# Reading a helical binder against a DUF4404 protein

The target is a DUF4404 domain-containing protein from Cellvibrionales, possibly one domain of a longer chain. The binder is a minibinder of 93 residues. Here are the two chains, each numbered from its first residue.

Target: MATKDKFQTREELKADIEQAQKQLHTVHDLTPADRDLVGNLLTDIVAHLTEHEAGQEEPAHEVRNKIVGQLEQQVERLETEHPRLASMLGRVASMLSSLGI

Starting binder: SETRKERVERIKRIIKRVLKRAKELIKELKKKGKKDAAKELKKELKEIKKDKKEIFKEVDENLDDPDSDYWIDLFFLAEQIYNLYDDINEALN

Predicted structure:
């Protein structure tokens, strides 16, 4: 696939974020602190996407890079004990990078 | 590093700002003669603002509870606003 419709990519991103949110409720042994950190990160992502849709012209590149870095940090921390959640967060990070928003 | 309270307040500011902008865009739809779309979107905005009031109150009440998933309602509120923008942009185009 050479290119994707921007709308389709955003819907896939939204779906992956929703799946990650649902996974937070089913993951065994996730500490309250880790659930809080990942949950707030997912909320930040949706708020950022909404702000971008609203036409906010802040340096979206800087905010996106910070979010991607935080996601990658959580992937590394969660990968061994929570590989499914880590995989979902990795897909979200990859899609944020791909969208350039 | 950002505290729990600081993070919530930052997200609240974003939500307030994007809702204000949504109201402005709905006014533009009305000015462009798309009155039925503007009316429906204004109704949707009104429901989101009602949810926002309840959610902000619940988040503030649970902010200090280490076992609370207070962020869940903020997550769904932001998602509702994102979906509102999809509808607004579709109507504008």
């Amino acid at each position: 696939m050479a290119t994707k419709d921007k709308f389709q990519t955003r819907e896939e991103l939204k779906a992956d974020i929703e799946q990650a949110q649902k996974q937070l409720h089913t993951v065994h042994d996730l500490t309250p602190a880790d659930r809080d950190l990942v949950g707030n990160l997912l909320t930040d992502i949706v708020a950022h996407l909404t702000e971008h849709e609203a036409g906010q012209e802040e340096p979206a590149h800087e905010v996106r890079n910070k979010i991607v870095g935080q996601l990658e940090q959580q992937v590394e921390r969660l990968e061994t004990e929570h590989p499914r959640l880590a995989s979902m967060l990795g897909r979200v990070a990859s899609m944020l990078s791909s969208l350039g928003i | 590093s950002e505290t729990r309270k600081e993070r919530v307040e930052r997200i609240k500011r974003i939500i307030k700002r994007v809702l204000k902008r949504a109201k402005e865009l709905i006014k533009e739809l009305k000015k462009k003669g798309k009155k039925d779309a503007a009316k429906e979107l204004k109704k949707e905005l009104k429901e989101i603002k009602k949810d926002k009031k309840e959610i902000f109150k619940e988040v503030d009440e649970n902010l200090d509870d280490p076992d609370s998933d207070y962020w869940i309602d903020l997550f769904f509120l932001a998602e509702q606003i994102y979906n509102l923008y999809d509808d607004i942009n579709e109507a504008l185009n």

How does the starting design sit? Its first and third helices lie against helical target surface running from R10 to H25 and from P32 to A54. The middle helix contributes none of the contacts.

Look along the binder's helix 1. R4 pairs with the target's D36, R10 with D44 and R17 with E51, positive against negative each time. Between them, I11 packs on T43, I14 on A47 and E51, and V18 on T50, E51 and A54. Helix 3 brings the aromatics: W71 lies over Q21, L24, G39 and N40, while F75 fills a pocket formed by I17, Q21, L42, T43 and V46. Y82 and Y85 cover the area around T50 and E53, and N83 hydrogen-bonds to K14. One awkward feature is D86, a negative side chain close to the target's E11 and E53.

Every structure and outcome here is computed by a predictive model; none has been tested in the laboratory.

We now change the binder, usually two residues at a time, and compare each variant with the parent, meaning the best design so far.

## Y82F and N83G

If you make the mutations Y82F and N83G in the binder, what outcome for binding would you anticipate?

A decline, and a large one by prediction. In the parent, Y82 packs on the target's K14, L49, T50 and E53, and N83 hydrogen-bonds to K14. The model finds no placement of the variant it can trust, so the new contacts can't be read. Glycine has no side chain to offer K14, which may contribute, but the two mutations aren't separated. The parent stays.

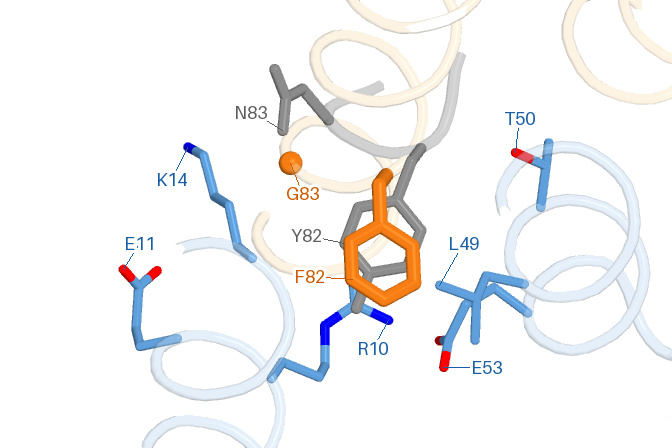
Y82F and N83G, with the old side chains in gray, the new ones in orange and target residues R10, E11, K14, L49, T50 and E53 in blue. Dashes in these pictures mark polar contacts in a single prediction; the discussion ignores those that don't recur across predictions.

## R17Q and D69L

Does the variant carrying R17Q and D69L lose affinity for the target?

Yes, much of it is predicted to go. R17, on helix 1, forms a salt bridge with the target's E51 and packs on Q56. D69, in the loop before helix 3, only grazes H25 and R35. Again the model gives no dependable pose. Glutamine is polar but uncharged, so the likely cost is the attraction to E51, though D69L may share the blame. The parent is unchanged.

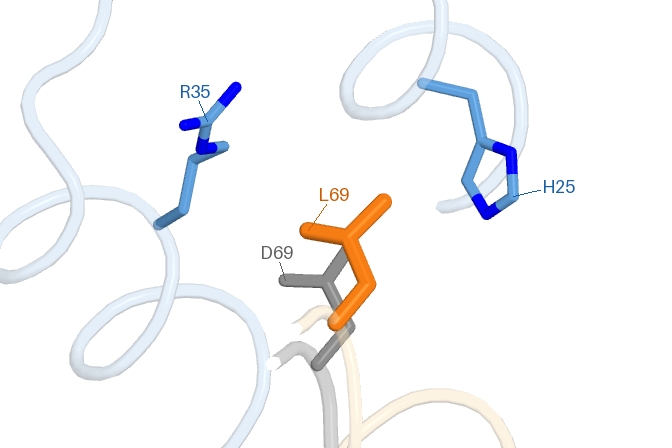
D69L, with target residues H25 and R35.

## F76L and Y85F

True or false: compared with the parent, F76L and Y85F together change binding to the target very little?

False; binding is predicted to deteriorate badly. Yet look at the contacts. F85 still packs on the target's T50, E53 and A54, just as Y85 does. L76 loses only the light touch F76 had on Q21. Nothing here accounts for so large a drop, and we can't say which mutation carries it. Neither is kept.

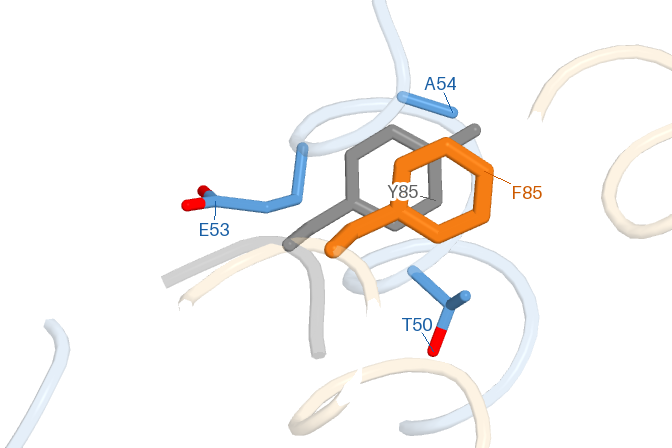
Y85F, with target residues T50, E53 and A54.

## F75W and N83Q

Sort F75W with N83Q into one of three bins: stronger binder, weaker binder, or no change.

Weaker binder, by a wide predicted margin. F75 sits in the pocket lined by the target's I17, Q21, L42, T43 and V46, and N83 hydrogen-bonds to K14. The variant has no reliable pose to inspect. Tryptophan is aromatic too, but larger, so it may simply not fit where phenylalanine does; N83Q remains a possible contributor. The parent carries on as before.

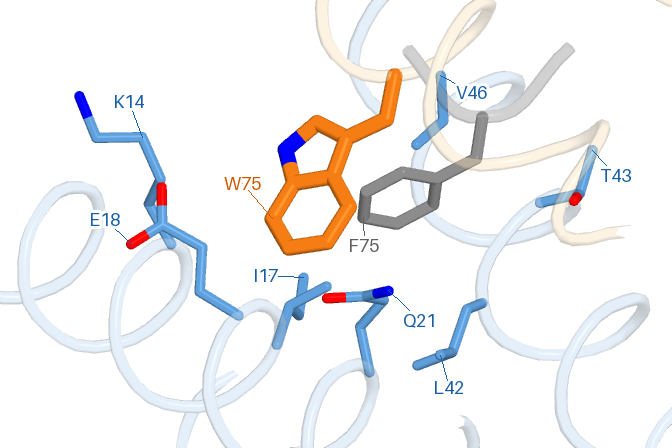
F75W, with target residues K14, I17, E18, Q21, L42, T43 and V46.

## I11L and I14D

Are I11L and I14D, taken together, likely to strengthen binding?

No, they probably weaken it severely. Both positions are on helix 1, where I11 packs on the target's T43 and I14 on A47 and E51. The model can't place the variant with confidence. I11L trades one greasy side chain for another, whereas I14D puts a negative charge close to E51. Repulsion there is a reasonable suspicion, not an isolated cause. Both mutations are dropped.

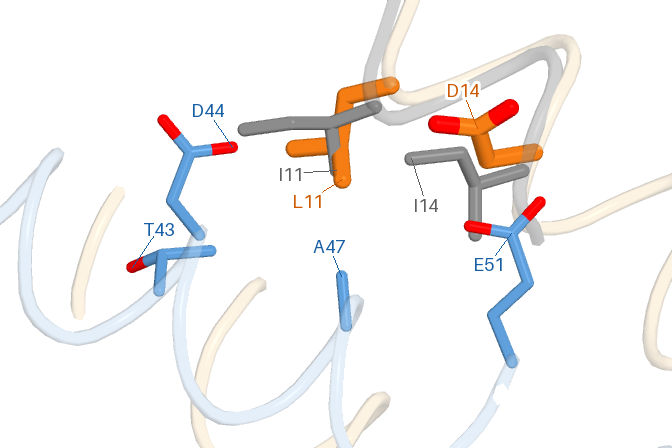
I11L and I14D, the variant laid onto the earlier design's pose, with target residues T43, D44, A47 and E51.

## R4G and R17S

Would you be so kind as to tell me whether the variant with R4G and R17S binds the target more tightly or more loosely than the parent does?

More loosely, unfortunately, and by a large predicted amount. R4 pairs with the target's D36, and R17 with E51 while also packing on Q56. Glycine and serine carry no charge, so neither salt bridge can form, and that is the likely reason. The pose is too uncertain to show what replaces them, and we can't divide the loss between the two. The parent remains.

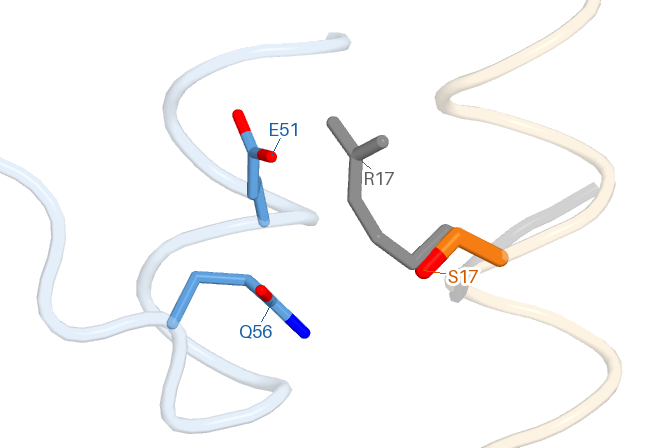
R17S, the variant laid onto the earlier design's pose, with target residues E51 and Q56.

## R7Q and I81Y

Suppose you try R7Q and I81Y in the binder. What happens to binding?

Essentially no change, the model predicts. R7 packs on the target's N40; Q7 still packs there and adds a hydrogen bond to it, as one might expect between two polar amides. On helix 3, Y81 makes only slight contact with T50, where I81 packs properly. V18 also lets go of A54, and I72 of H25. These gains and losses may roughly cancel. With no advantage shown, the parent is kept.

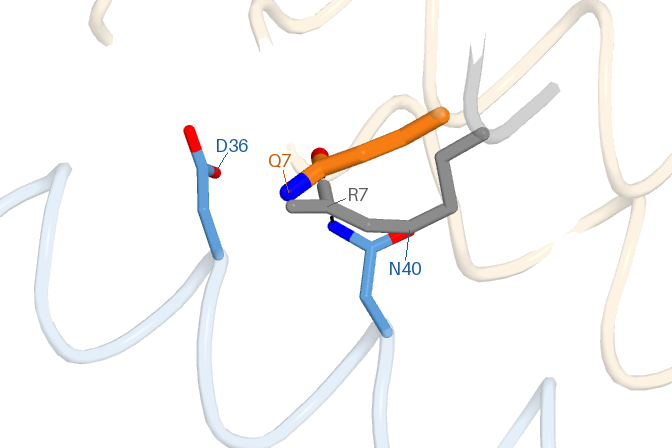
R7Q, with target residues D36 and N40.

## R4K and I14P

Does the variant with R4K and I14P lose affinity for the target?

Yes, and the predicted loss is large. R4K keeps the positive charge that faces the target's D36. I14P replaces a side chain that packs on A47 and E51, and does so within helix 1. Proline tends to disrupt helices, so it is the likelier culprit, although the pair is never split and no trustworthy pose emerges. Neither mutation goes forward.

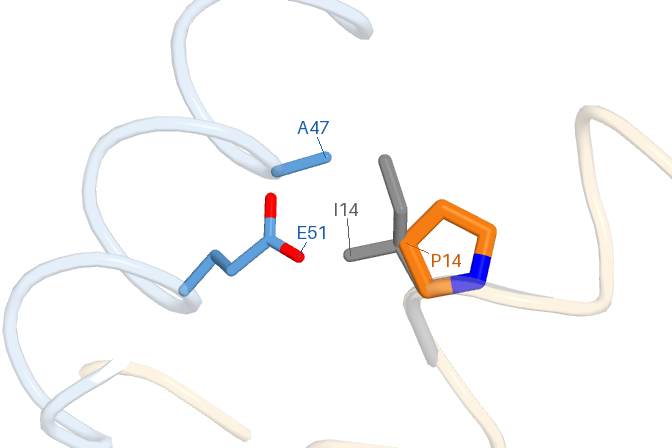
I14P, the variant laid onto the earlier design's pose, with target residues A47 and E51.

## Y82F and D86L

True or false: Y82F with D86L leaves binding about where the parent has it?

False; binding is predicted to become much worse. D86 sits near the target's E11 and E53, so removing its negative charge might sound helpful. Y82F, meanwhile, takes away a hydroxyl beside K14, L49, T50 and E53. The variant's pose is unreliable, so the contacts don't tell us which mutation does the harm. The parent stands.

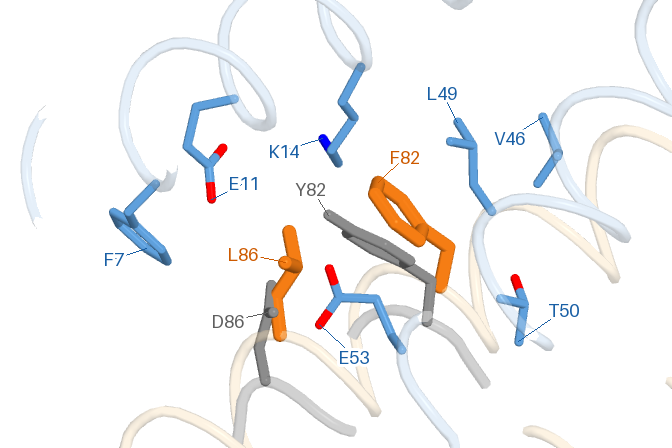
Y82F and D86L, with target residues F7, E11, K14, V46, L49, T50 and E53.

## L74I and Y82F

Stronger binder, weaker binder, or no change: where would you put L74I with Y82F?

Weaker binder, by a large predicted step. This time the pose can be read. F82 packs on the same target residues as Y82 did, K14, L49, T50 and E53, and I74 gains packing on T43. Elsewhere, A78 loses its backbone hydrogen bond to T50, and E79 its packing on K14. Since the ring's packing survives, the missing hydroxyl may matter in these polar surroundings, but L74I is not ruled out. The parent is retained.

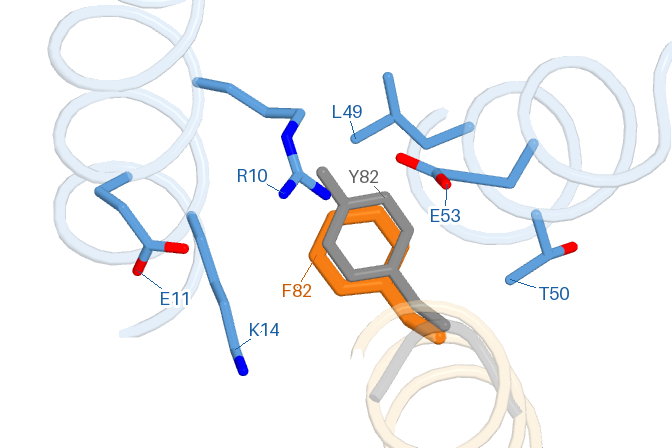
Y82F, with target residues R10, E11, K14, L49, T50 and E53.

## D69S and A78G

Is the combination of D69S and A78G likely to strengthen binding?

Yes, likely, and by a large predicted margin. The direct changes look unpromising: S69 merely brushes the target's D36, and G78 gives up A78's packing on V46 and its backbone hydrogen bond to T50. The gains lie nearby. W71 now packs on D36 and hydrogen-bonds to it, F76 packs on Q21, and D86 is no longer crowded by E53. E79 loses K14, and Y85 loses T50. Perhaps the smaller glycine leaves helix 3 room to resettle, but the credit can't be split. Both mutations are carried forward, and this variant is the new parent.

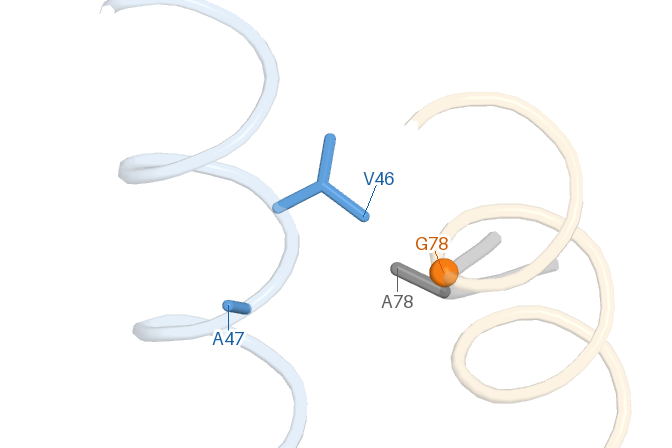
A78G, with target residues V46 and A47.

## S68Y and N83D

Would you kindly say whether adding S68Y and N83D to the new parent makes it bind more tightly or more loosely?

Much more loosely, according to the prediction. D83 replaces N83's hydrogen bond to the target's K14 with a salt bridge, which sounds like a gain. S68, in the loop, only skims D36, and Y68 finds no lasting contact at all. A bulky tyrosine in that loop may be poorly accommodated, but the contacts don't settle the matter. The parent, with S69 and G78, continues.

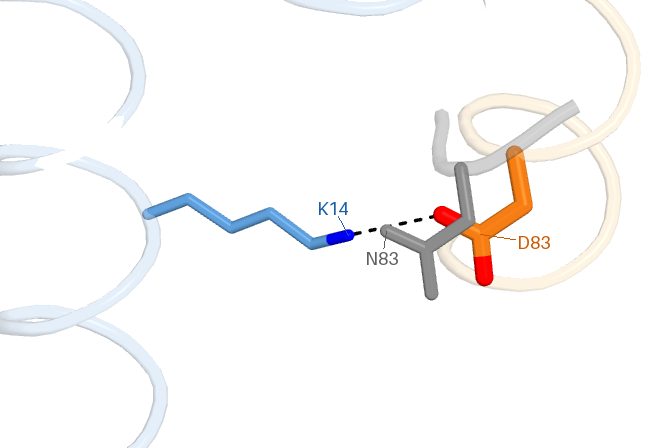
N83D, with target residue K14.

## V18T and F75E

What would you anticipate for binding if V18T and F75E go in together?

A decline, predicted to be large. E75 hydrogen-bonds to the target's Q21 and still packs on Q21, T43 and V46, but loses I17 and L42. T18 keeps T50 and E51 and lets go of A54. W71 gains packing on R35, F76 loses Q21, and D86 again lies close to E53. A charged side chain is a poor match for a largely greasy pocket, which probably matters, though V18T comes along with it. Neither is adopted.

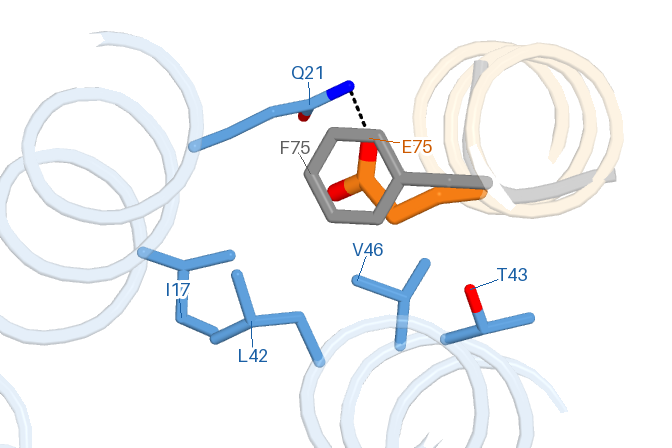
F75E, with target residues I17, Q21, L42, T43 and V46.

## S69P and I81R

Does affinity for the target suffer when S69P and I81R are introduced?

Yes, heavily, by prediction. S69 only brushes the target's D36, while I81 packs on T50 from helix 3. No believable pose is found, so we can't follow either replacement. Proline restricts the backbone, and that may unsettle the loop leading into W71; I81R could equally be involved. The parent keeps S69 and I81.

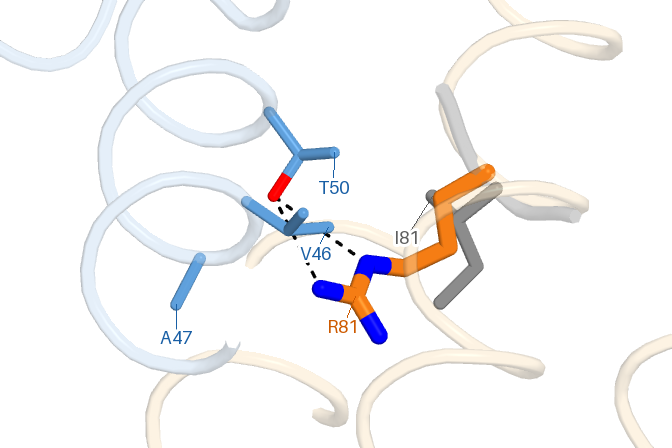
I81R, with target residues V46, A47 and T50.

## F75M and E79P

True or false: F75M and E79P make little difference to binding?

False; the model predicts a severe loss. F75 fills the pocket of I17, Q21, L42, T43 and V46 on the target. E79 packs on V46, despite lying near the like-charged E18. Methionine is greasy but not aromatic, and proline is a poor guest within a helix. The proline alone could plausibly explain an unreliable pose, but the two changes aren't tested apart. The parent is unchanged.

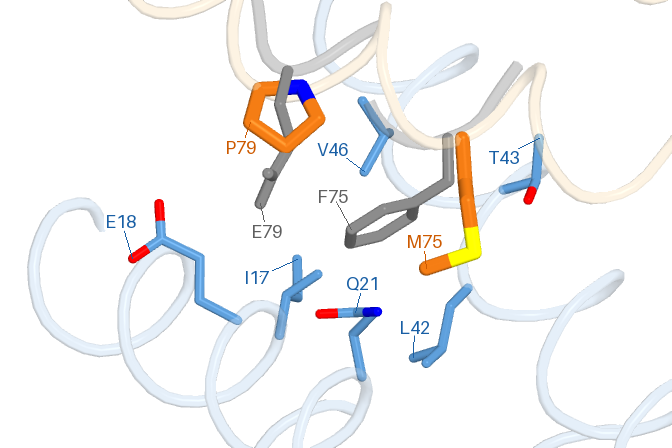
F75M and E79P, the variant laid onto the earlier design's pose, with target residues I17, E18, Q21, L42, T43 and V46.

## R7N and N83M

Into which bin does R7N with N83M go: stronger, weaker, or unchanged?

Weaker, and far weaker by prediction. In the current parent, R7 does more than pack on the target's N40; it also forms a salt bridge with D44. N83 hydrogen-bonds to K14. Asparagine is shorter than arginine and uncharged, so losing the pairing with D44 is a likely cost, alongside whatever N83M does. The model offers no clear pose. Both mutations are set aside.

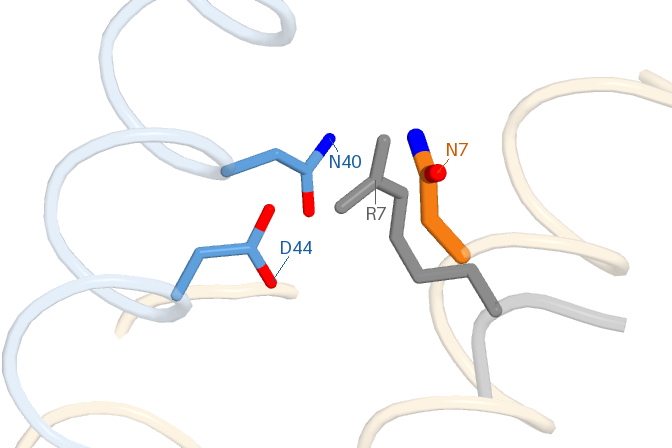
R7N, with target residues N40 and D44.

## R4E and R7Q

Is binding likely to improve with R4E and R7Q?

No, it probably weakens greatly. E4 now only grazes the target's Q21, H25 and D36, its salt bridge gone. Q7 hydrogen-bonds to the backbone of D36 and packs on G39, N40 and T43. The whole binder shifts: I11 gains T43, but R21 loses A54, and W71 loses its hydrogen bond to D36 and its packing on N40. Setting a negative E4 near a negative D36 probably drives them apart, though R7Q isn't excluded. The parent holds.

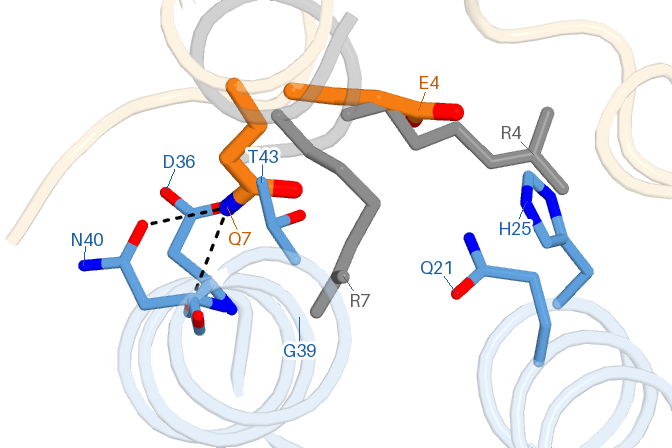
R7Q and R4E, the old binder laid onto the new pose, with target residues Q21, H25, D36, G39, N40 and T43.

## I11Y and Y82N

Could you tell me, please, whether I11Y and Y82N make the binder hold the target more tightly or more loosely than the parent?

More tightly, the model predicts, by a clear margin. I11 in this parent barely meets D44 and A47. Y11 packs on the target's T43 and D44, and hydrogen-bonds to D44 and to the backbone of N40. N82 gives up Y82's hydrogen bond to R10 and its packing on L49 and E53, but hydrogen-bonds to the backbone of T50 and packs there. W71 gains H25, while losing N40 and a backbone hydrogen bond to T43; N83 loses K14. Tyrosine's mix of ring and hydroxyl plausibly suits this mixed surface, but the two mutations arrive together. Both are carried forward into a new parent.

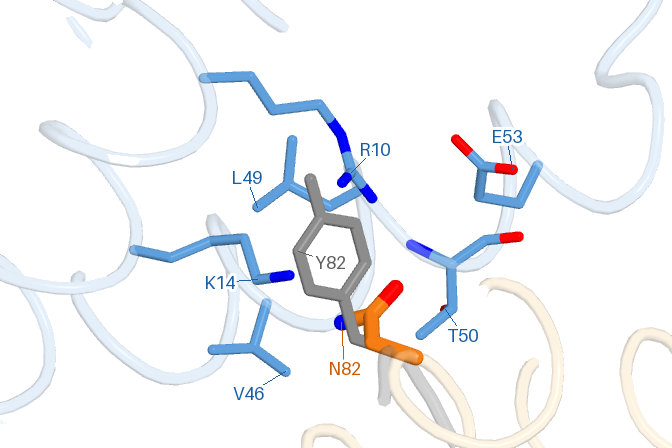
Y82N, with target residues R10, K14, V46, L49, T50 and E53.

## N83D and Y85L

If the newest parent receives N83D and Y85L, what outcome would you expect?

Essentially no change, by prediction. D83 forms a salt bridge with the target's K14, where N83 has no steady contact. L85 packs on T50, E53 and A54, slightly more widely than Y85. R21 and N89 also gain hydrogen bonds to the backbone of A54 and E53 respectively. Why so many apparent gains bring no overall benefit isn't clear from the contacts. The parent is kept without them.

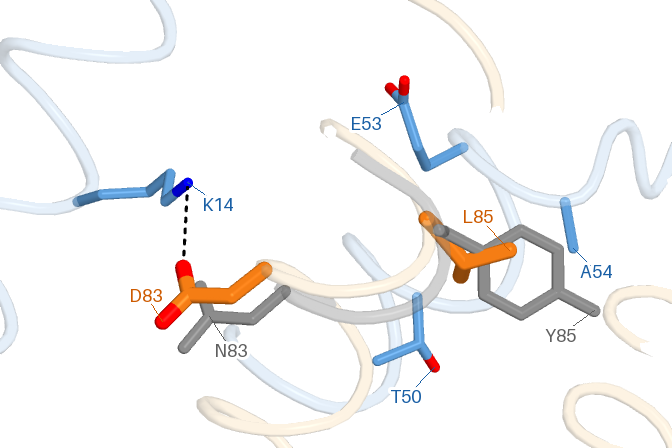
Y85L and N83D, with target residues K14, T50, E53 and A54.

## The design that stands at the end

The overall best is the variant that brought in I11Y and Y82N, on top of D69S and A78G. It differs from the starting design at those four positions and is predicted to bind far better, through an interface the model places with confidence. D86, first seen crowded by acids, now forms salt bridges with the target's R10 and K14, though E11 is still close.

Final binder: SETRKERVERYKRIIKRVLKRAKELIKELKKKGKKDAAKELKKELKEIKKDKKEIFKEVDENLDDPDSSYWIDLFFLGEQINNLYDDINEALN

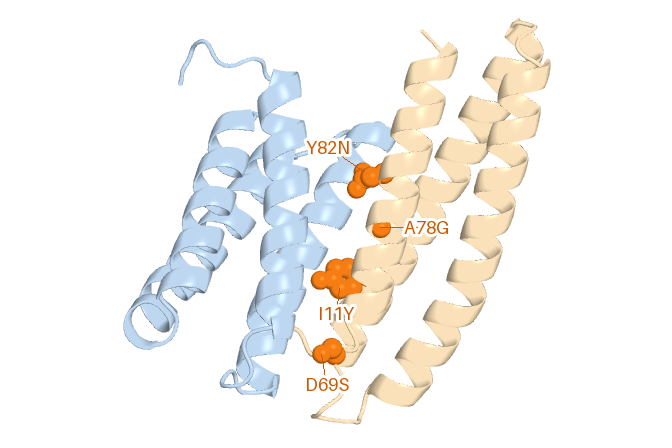
The whole final complex, with the target in pale blue, the binder in pale orange, and the side chains that differ from the start as orange spheres.

## What this target wants from a binder

What do the predictions favor? Along helix 1, positive side chains facing the target's acids: R4 toward D36, R7 and R10 toward D44, R17 toward E51. Every variant that changes R4 or R17 falls far, always with a partner mutation. R7 is less strict, since glutamine is tolerated in one pairing and not in another. Between the arginines, I14 should stay greasy and helix-friendly, and position 11 appears to welcome a tyrosine that can both pack and hydrogen-bond.

On helix 3, F75 looks like the anchor. Tryptophan, glutamate and methionine all accompany large losses there, so a phenylalanine for the pocket around I17, L42 and V46 is the safest choice. W71 should keep its broad cover near D36. Position 82 seems to prefer a polar group: phenylalanine appears in three poor variants, asparagine in a better one. Position 85 can apparently be leucine. Position 83 stays unresolved, because aspartate does badly in one pairing and neutrally in another.

Small residues at 69 and 78 belong to the largest predicted gain, though their shares are unknown. What to avoid? Proline within the helices or at 69, and new negative charges beside D36, E51 or the greasy pocket. And take one caution from the contacts themselves: a new salt bridge to K14 didn't guarantee a better predicted binder.